Client: The target is PTS galactitol transporter subunit IIB from Candidatus Bathyarchaeota archaeon: MRKNILVACGTAIATATIVAGKLKEFLKNHNIDANVIQCRFTEIDYYVKTLGRVDLIVTTAGFPERRDIPIVNGVPFISGIGREALEKKILEILKSH

The starting minibinder is: SEKEEIGRALFRQFVAENEDEYLRRGGRPPEDDDELQNDYMRVIPEETFENFLLRVYEVLKNV

Folding the sequences together gives this model.
């Protein structure tokens, strides 16, 4: 089943765009069929309603207050600090279904 | 990896440049760099942290 992933930011659009690109490359390399949508925190509810299901939120600034969808920090895709742990966490979340 | 080592070095430079503001804003530095990165992202203004990440991106894309 195709996964729906939001890459979400407050106002940090440029870094969110970079993270979205790196996330797409990572997912392709692991043969994960996913729809990766860049948005702002204020748009998360809109996409949850419109898509019907969001499987993961990757944040690039702060953390949206949300308990029903897994949230991970996407910054390691840029900095490299903790990237392996981030990638393992993403695979764990997406492959549990 | 070489990219992670460079990223850590750039992050430590960023910490040295911004530690006074981080502490003034209530930051409490953990010992682990992964946790420290998360806490700087939380405490330091979004634009400042974004500029740091953009610099890291530019440095690392040639590595």
């Amino acid at each position: 089943m195709r996964k729906n992933i939001l890459v979400a930011c407050g106002t940090a659009i440029a870094t969110a765009t970079i993270v979205a690109g790196k996330l797409k490359e990572f997912l392709k390399n692991h043969n994960i069929d996913a729809n990766v949508i860049q948005c702002r925190f204020t748009e998360i509810d809109y996409y949850v309603k419109t898509l019907g299901r969001v499987d993961l939120i990757v944040t690039t600034a702060g953390f949206p207050e949300r308990r029903d969808i897994p949230i991970v920090n996407g910054v390691p895709f840029i900095s490299g600090i903790g990237r392996e742990a981030l990638e393992k966490k993403i695979l764990e979340i997406l492959k549990s279904h | 990896s070489e990219k992670e080592e460079i990223g850590r070095a750039l992050f430590r430079q960023f910490v040295a440049e911004n530690e006074d503001e981080y502490l003034r804003r209530g930051g409490r530095p953990p010992e682990d760099d992964d946790e420290l990165q998360n806490d700087y992202m939380r405490v330091i203004p979004e634009e400042t942290f974004e500029n740091f990440l953009l610099r890291v991106y530019e440095v690392l894309k040639n590595v």

How does it sit?

Consultant: Every structure and outcome here is a computational prediction, with no assay behind it. Binder helix 1 lays Glu4, Arg8 and Phe11 against the target loop at Gly80 and Ile81. On helix 2, Gln37 hydrogen-bonds to target Ser79 and the Ile81 backbone, Asn38 bonds to target Asn73, and Met41 covers target Thr60 through Phe63.

On helix 3, Glu46 and Glu50 bond to the target backbone between Gly10 and Ala14. Binder Phe49, Leu53, Leu54, Val56 and Tyr57 line a surface that includes target Thr15, Ile18, Val75 and Ile78.

Client: Taking that as the working design, what does Q37F+M41F+E50K do?

Consultant: It is predicted to weaken binding greatly. Binder Phe37 cannot make glutamine's hydrogen bonds to target Ser79 and Ile81, Phe41 loses target Phe63, and Lys50 gives up the bond to the target's Ala14 backbone. The lost polar contacts are a likely cause, though the changes cannot be separated.

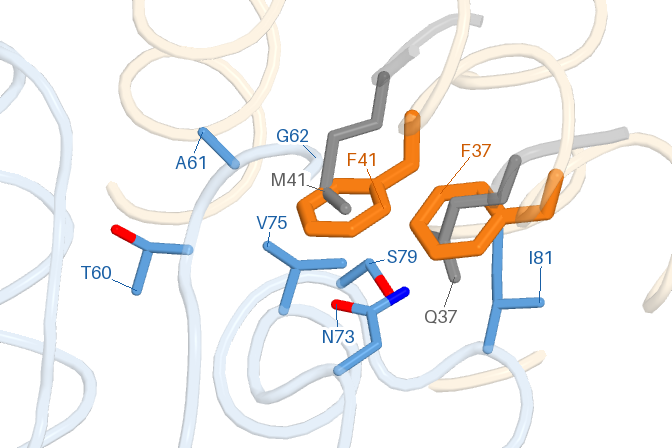
M41F and Q37F near target Gly62, Asn73, Ser79 and Ile81, with old side chains gray, new ones orange and target residues blue. These views use one predicted model apiece and draw its polar contacts as dashes; a bond that most other predictions lack is treated as absent in the text.

Client: What about E46Q+Y57F?

Consultant: Predicted affinity is lower. Binder Glu46 bonds to the backbone of target Gly10, Thr11 and Ala12, whereas Gln46 only touches target Ala61. That loop probably prefers a negative charge, as clustered backbone NH groups often do. Binder Phe57 also loses target Lys22 while keeping Ile18.

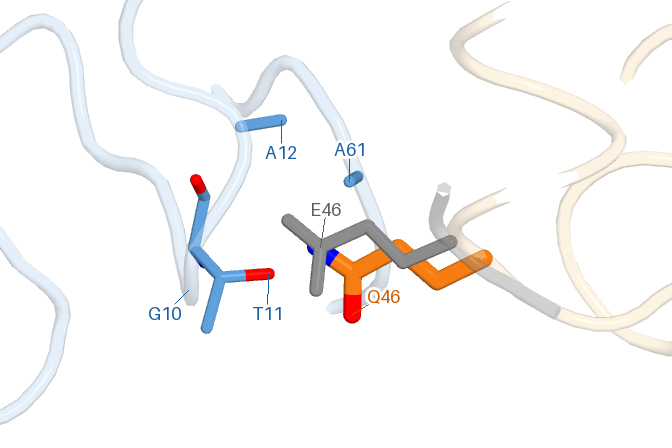
E46Q beside target Gly10, Thr11, Ala12 and Ala61.

Client: And R8Y+L53F+Y57M?

Consultant: That is expected to hurt badly. The original side chains meet target Ile81, the Thr15, Val75 and Ile78 patch, and Ile18 and Lys22, respectively. The altered binder cannot be placed reliably, so there are no new contacts to explain the result.

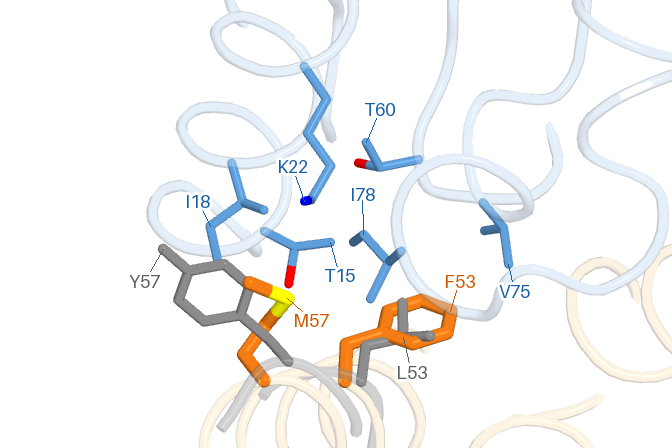
L53F and Y57M with target Thr15, Ile18, Lys22, Val75 and Ile78.

Client: How does D34M+Q37F fare?

Consultant: Predicted affinity decreases sharply. Binder Met34 rests against target Gly82, which aspartate only grazed, but Phe37 again loses the hydrogen bonds to target Ser79 and Ile81. Nonpolar contact seems a poor substitute for glutamine's amide.

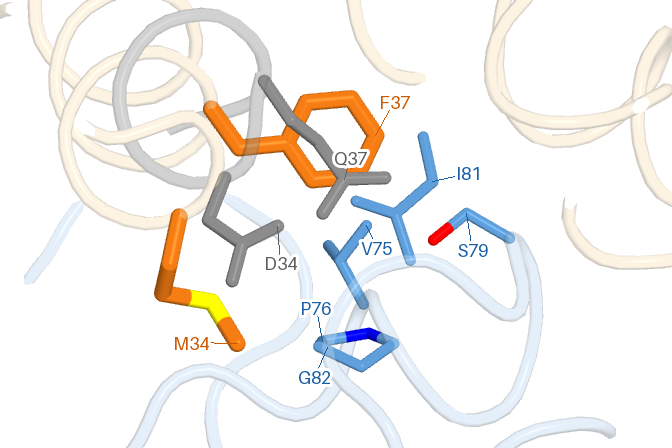
Q37F and D34M near target Val75, Ser79, Ile81 and Gly82.

Client: What happens with F11L+R42Q?

Consultant: It is predicted to improve binding, and becomes the working design. Binder Leu11 keeps phenylalanine's contact with target Ile81, which binder Glu4 now reaches too. Gln42 brushes target Phe63, where arginine had no lasting partner. The smaller leucine may let helix 1 settle better, but either change could be responsible.

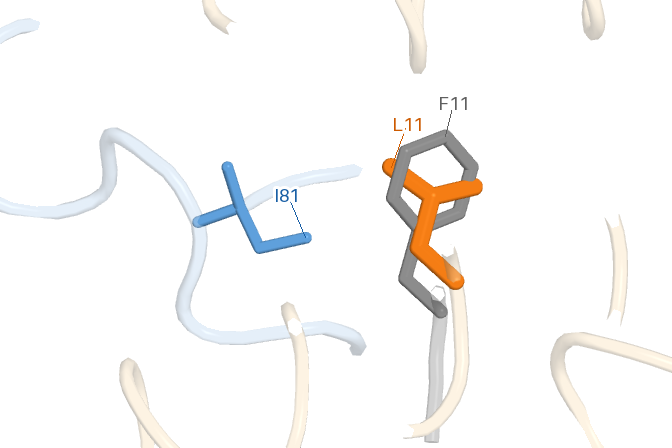
F11L beside target Ile81.

Client: Then L11F+D39E+Q42R?

Consultant: This is predicted to impair binding. Binder Phe11 still meets target Ile81, but Glu4 no longer does, Arg42 leaves target Phe63, and Glu50 loses its bond to the target's Thr15 backbone. Position 39 stays off the interface, so undoing the previous pair is the likeliest explanation.

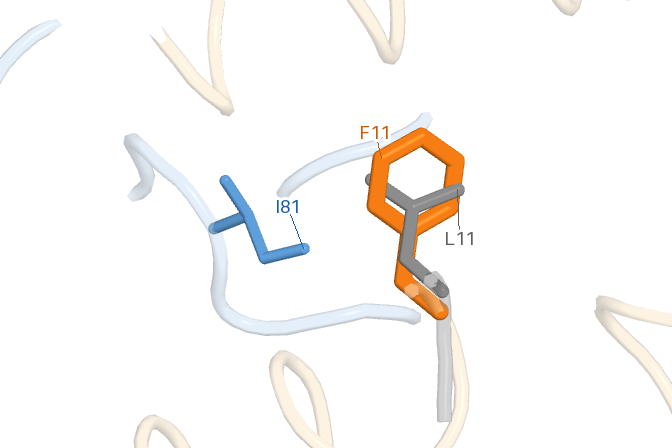
L11F next to target Ile81.

Client: What does G7L+L60S give?

Consultant: Much lower predicted affinity. In the working design, binder Leu60 rests on target Ser79, and serine loses that contact. Leu7 only skims target Ser79 and Ile81, as glycine did, while binder Glu4 comes away from the loop. Lost cover at 60 or excess bulk at 7 could contribute.

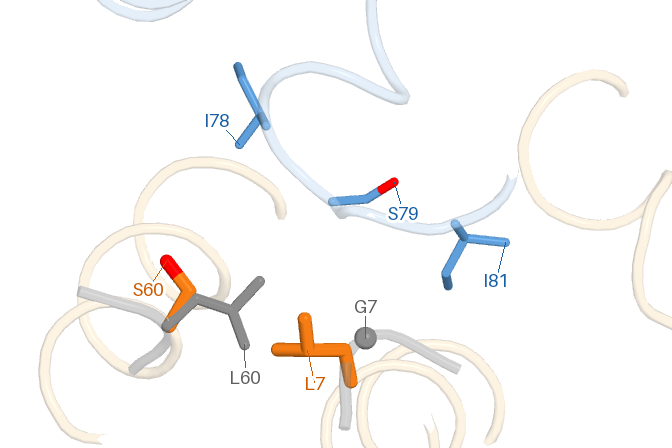
G7L and L60S near target Ile78, Ser79 and Ile81.

Client: And E4D+L53H?

Consultant: It is predicted to weaken binding considerably. The shorter Asp4 hardly reaches target Gly80 and Ile81. His53 keeps target Val75 and Ile78 but loses Thr15, and binder Gln37 loses its hold on target Ile81. A polar ring probably suits this largely nonpolar patch less well than leucine.

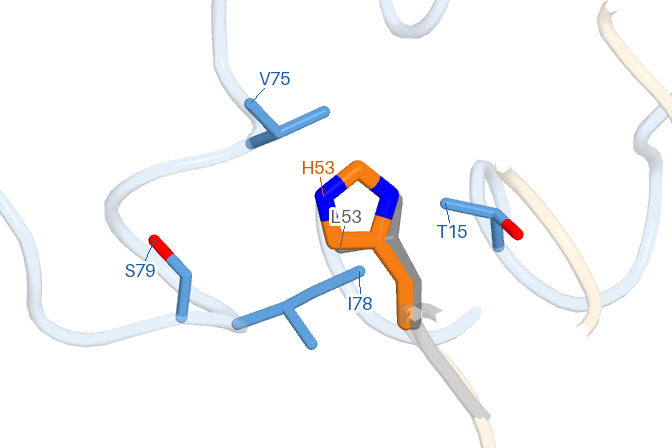
L53H among target Thr15, Val75, Ile78 and Ser79.

Client: How about E4N+V56S?

Consultant: Predicted affinity decreases. Binder Asn4 only grazes the target's Gly80 and Ile81, where glutamate made fuller contact, and Ser56 loses valine's light touch on target Ile78 and Ser79. Both changes appear to thin the interface edge.

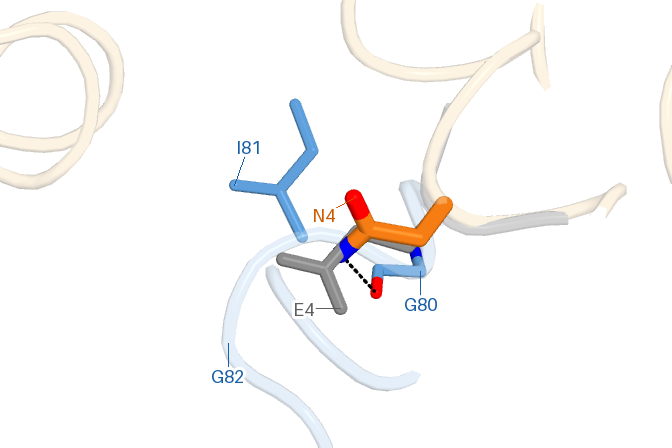
E4N beside target Gly80, Ile81 and Gly82.

Client: What comes of E4V+E50K?

Consultant: It is expected to hurt a great deal. Binder Glu50 bonds to the backbone of target Ile13, Ala14 and Thr15, and Lys50 stays nearby without those bonds. These residues begin a helix, where exposed NH groups should favor a negative charge. Val4 also loses most of its contact with the target's Ile81 loop.

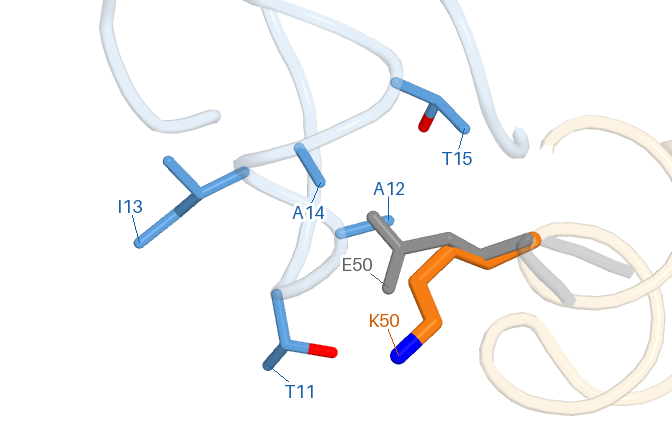
E50K with target Thr11 through Thr15.

Client: And Q37R+E50I+L53Y?

Consultant: Predicted affinity is far lower. No dependable arrangement of the complex emerges, so the new contacts are unknown. The design replaces the binder's hydrogen-bonding Gln37 and Glu50 along with nonpolar Leu53, plausibly disturbing several anchors at once.

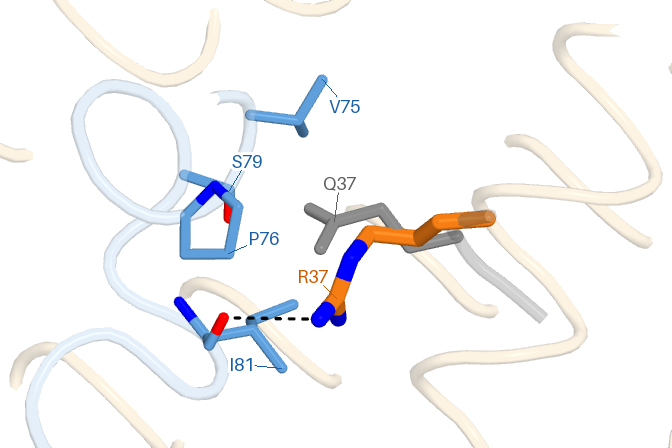
Q37R with target Val75, Pro76, Ser79 and Ile81.

Client: What about L11S+L53A?

Consultant: That is predicted to impair binding severely, and the binder's position is again uncertain. Leu11 covered target Ile81, and Leu53 covered target Thr15, Val75 and Ile78. Serine and alanine presumably offer too little nonpolar surface to replace them.

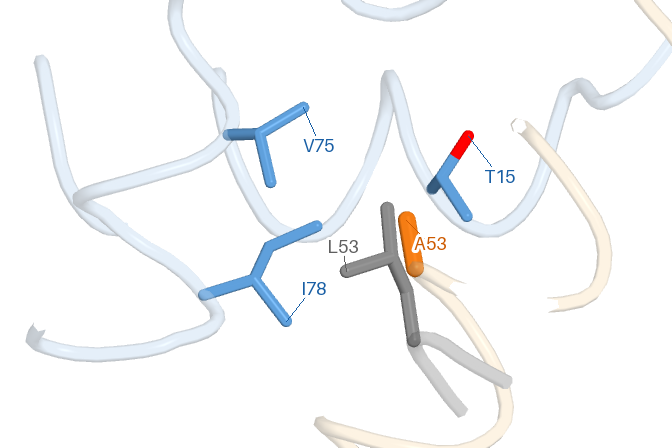
L53A with target Thr15, Val75 and Ile78.

Client: How does L11F+L53F+Y57Q compare?

Consultant: Predicted affinity decreases steeply. The phenylalanines keep the leucines' target partners, while Gln57 keeps target Ile18 but loses Lys22. Elsewhere, binder Phe49 loses target Val75, Glu4 loses target Ile81, and Met41 trades target Phe63 for Thr60. The larger rings may displace their neighbors.

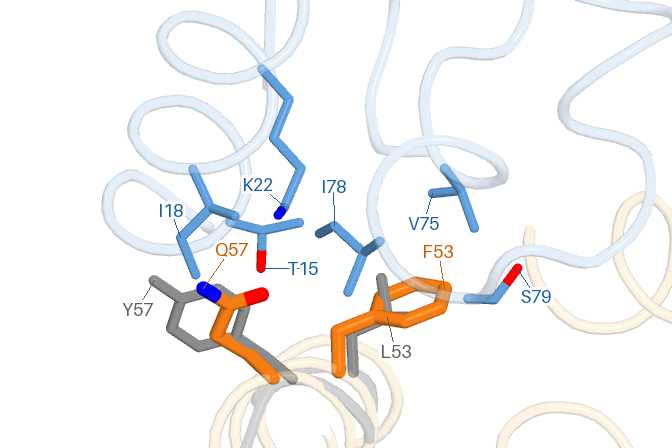
L53F and Y57Q near target Thr15, Ile18, Lys22, Val75 and Ile78.

Client: What does F49I+L60Y do?

Consultant: It is predicted to weaken binding markedly. Binder Tyr60 adds a hydrogen bond to the target's Ser79 backbone, but Ile49 meets target Ala61 instead of Val75, and binder Glu4 and Gln37 no longer nestle against target Ile81. The added bond apparently cannot offset those losses.

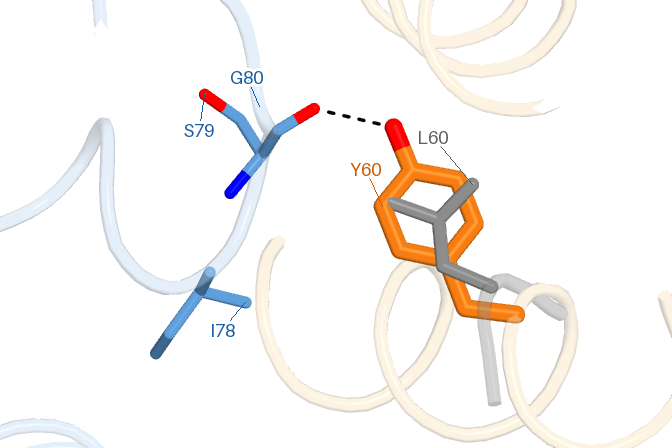
L60Y beside target Ile78, Ser79 and Gly80.

Client: And N38V+F49A?

Consultant: This is expected to hurt. Binder Val38 touches target Asn73 without asparagine's hydrogen bond, and Ala49 falls short of target Val75. Either loss could matter. Nearby, binder Met41 gains a backbone bond to target Gly62 but sheds other contacts, and Gln42 settles against target Phe63.

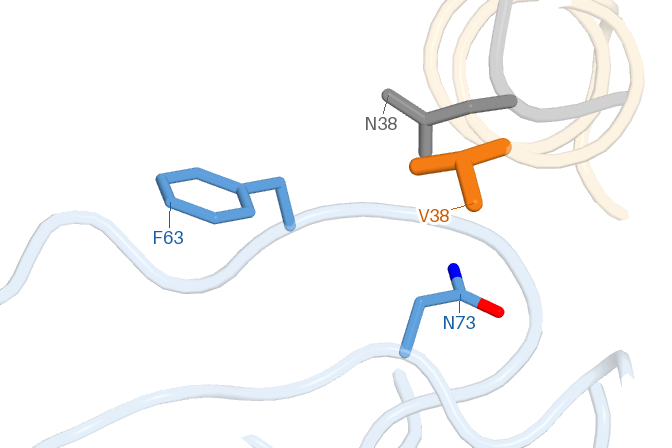
N38V near target Phe63 and Asn73.

Client: What happens with V15A+D34E+M41S?

Consultant: Predicted affinity is higher, and all three changes join the working design. Binder Ser41 exchanges methionine's broad contact for a hydrogen bond to target Asn73 and a backbone-to-backbone bond with target Gly62. Glu34 reaches target Ile81, which aspartate did not, and Phe49 gains target Ala61.

A small residue at 41 may let helix 2 approach more closely, though no design isolates it. Position 15 stays off the interface, and binder Glu4 loses its loop contacts, suggesting they are dispensable.

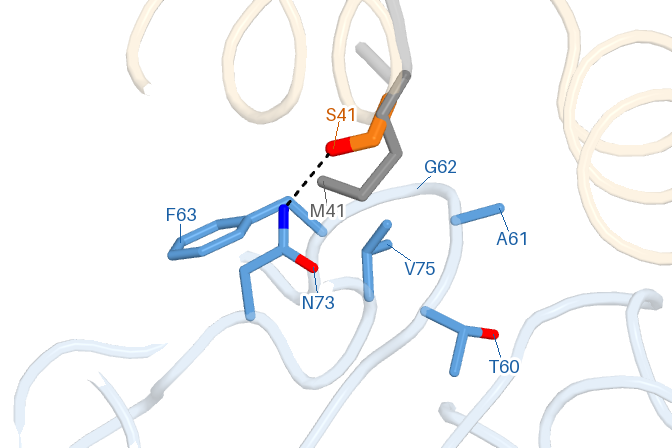
M41S with target Thr60 through Phe63, Asn73 and Val75.

Client: How about Q42L+V56I?

Consultant: It is predicted to impair binding. Binder Leu42 contacts target Phe63 as glutamine did, and Ile56 lies more fully against target Ile78 and Ser79 than valine. These contacts do not explain the decline.

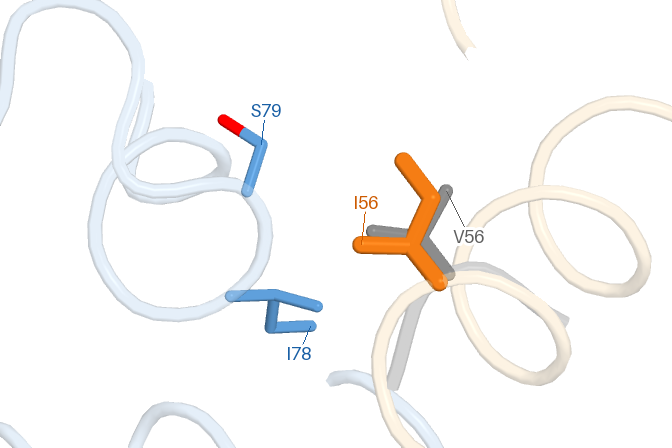
V56I beside target Ile78 and Ser79.

Client: And G7A+E19A?

Consultant: It is predicted to strengthen binding, so both changes carry forward. Binder Ala7 sets a methyl group against target Ile81, which glycine scarcely reached, while position 19 has no lasting target contact either way. Alanine may fill a gap too small for leucine, although a contribution from E19A cannot be excluded.

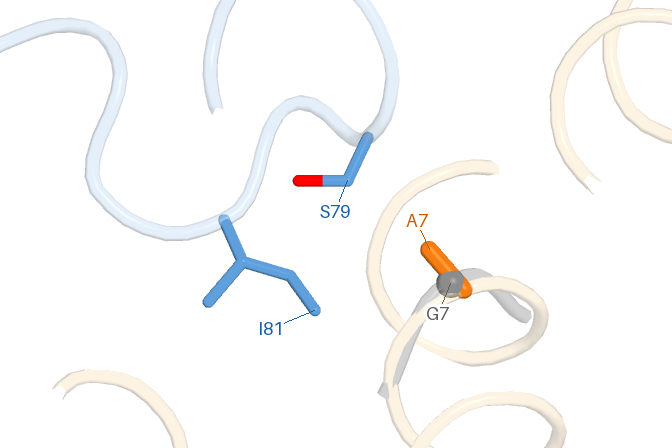
G7A near target Ser79 and Ile81.

Client: What does D33M+E34K give?

Consultant: Predicted affinity is much lower. Binder Met33 makes fuller contact with target Ile81 than aspartate did, but Lys34, Arg8 and Leu11 all lose that residue, and Gln37 loses its bond to target Ser79. Replacing these acidic residues may shift how helices 1 and 2 meet the loop.

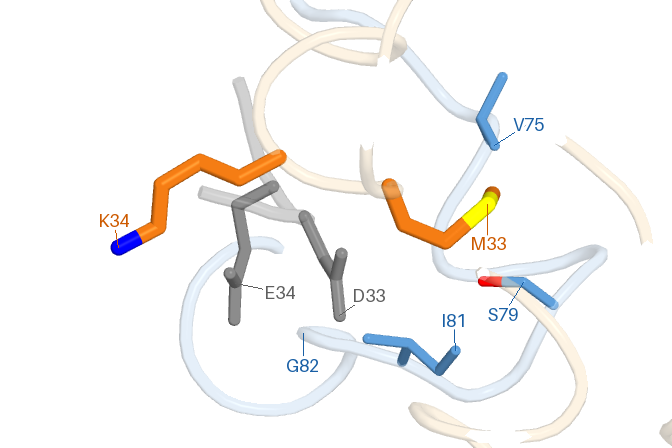
D33M and E34K near target Val75, Ser79, Ile81 and Gly82.

Client: Which design is best overall?

Consultant: The one carrying G7A+F11L+V15A+E19A+D34E+M41S+R42Q, with a confidently modelled interface and far higher predicted affinity than the start: SEKEEIARALLRQFAAENADEYLRRGGRPPEDDEELQNDYSQVIPEETFENFLLRVYEVLKNV

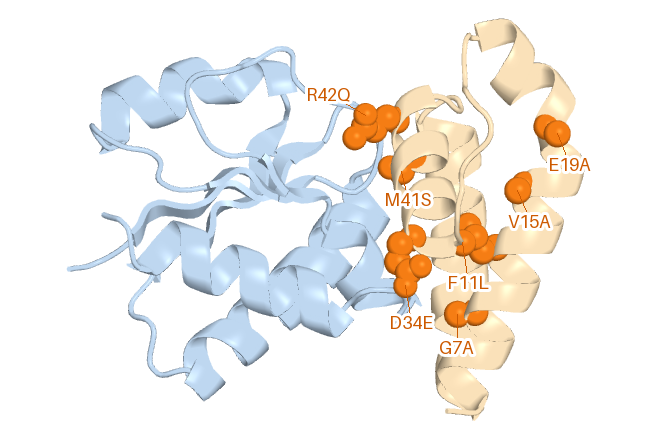
The final complex, with the target pale blue, the binder pale orange and side chains that differ from the start as orange spheres.

Client: So what does this target want from a binder?

Consultant: The changes come in groups, so preferences at single positions are inferences. The predictions favor glutamates at binder positions 46 and 50, facing the target backbone from Gly10 to Thr15. They also favor hydrogen bonding from helix 2: Gln37 to target Ser79 and Ile81, and Asn38 and a small Ser41 to target Asn73.

Nonpolar contact seems to depend on size. Binder Phe49 and Leu53 suit the patch around target Val75, Leu60 covers target Ser79, and Ala7 and Leu11 surround target Ile81 alongside Arg8 and Glu34.

The predictions argue against removing the negative charge at 46 or 50, putting lysine at 34, replacing Gln37 with a bulky residue, shrinking Phe49, or swapping Leu53 for a ring or alanine. Extra contact at the edge is not expected to help when it unsettles these central interactions.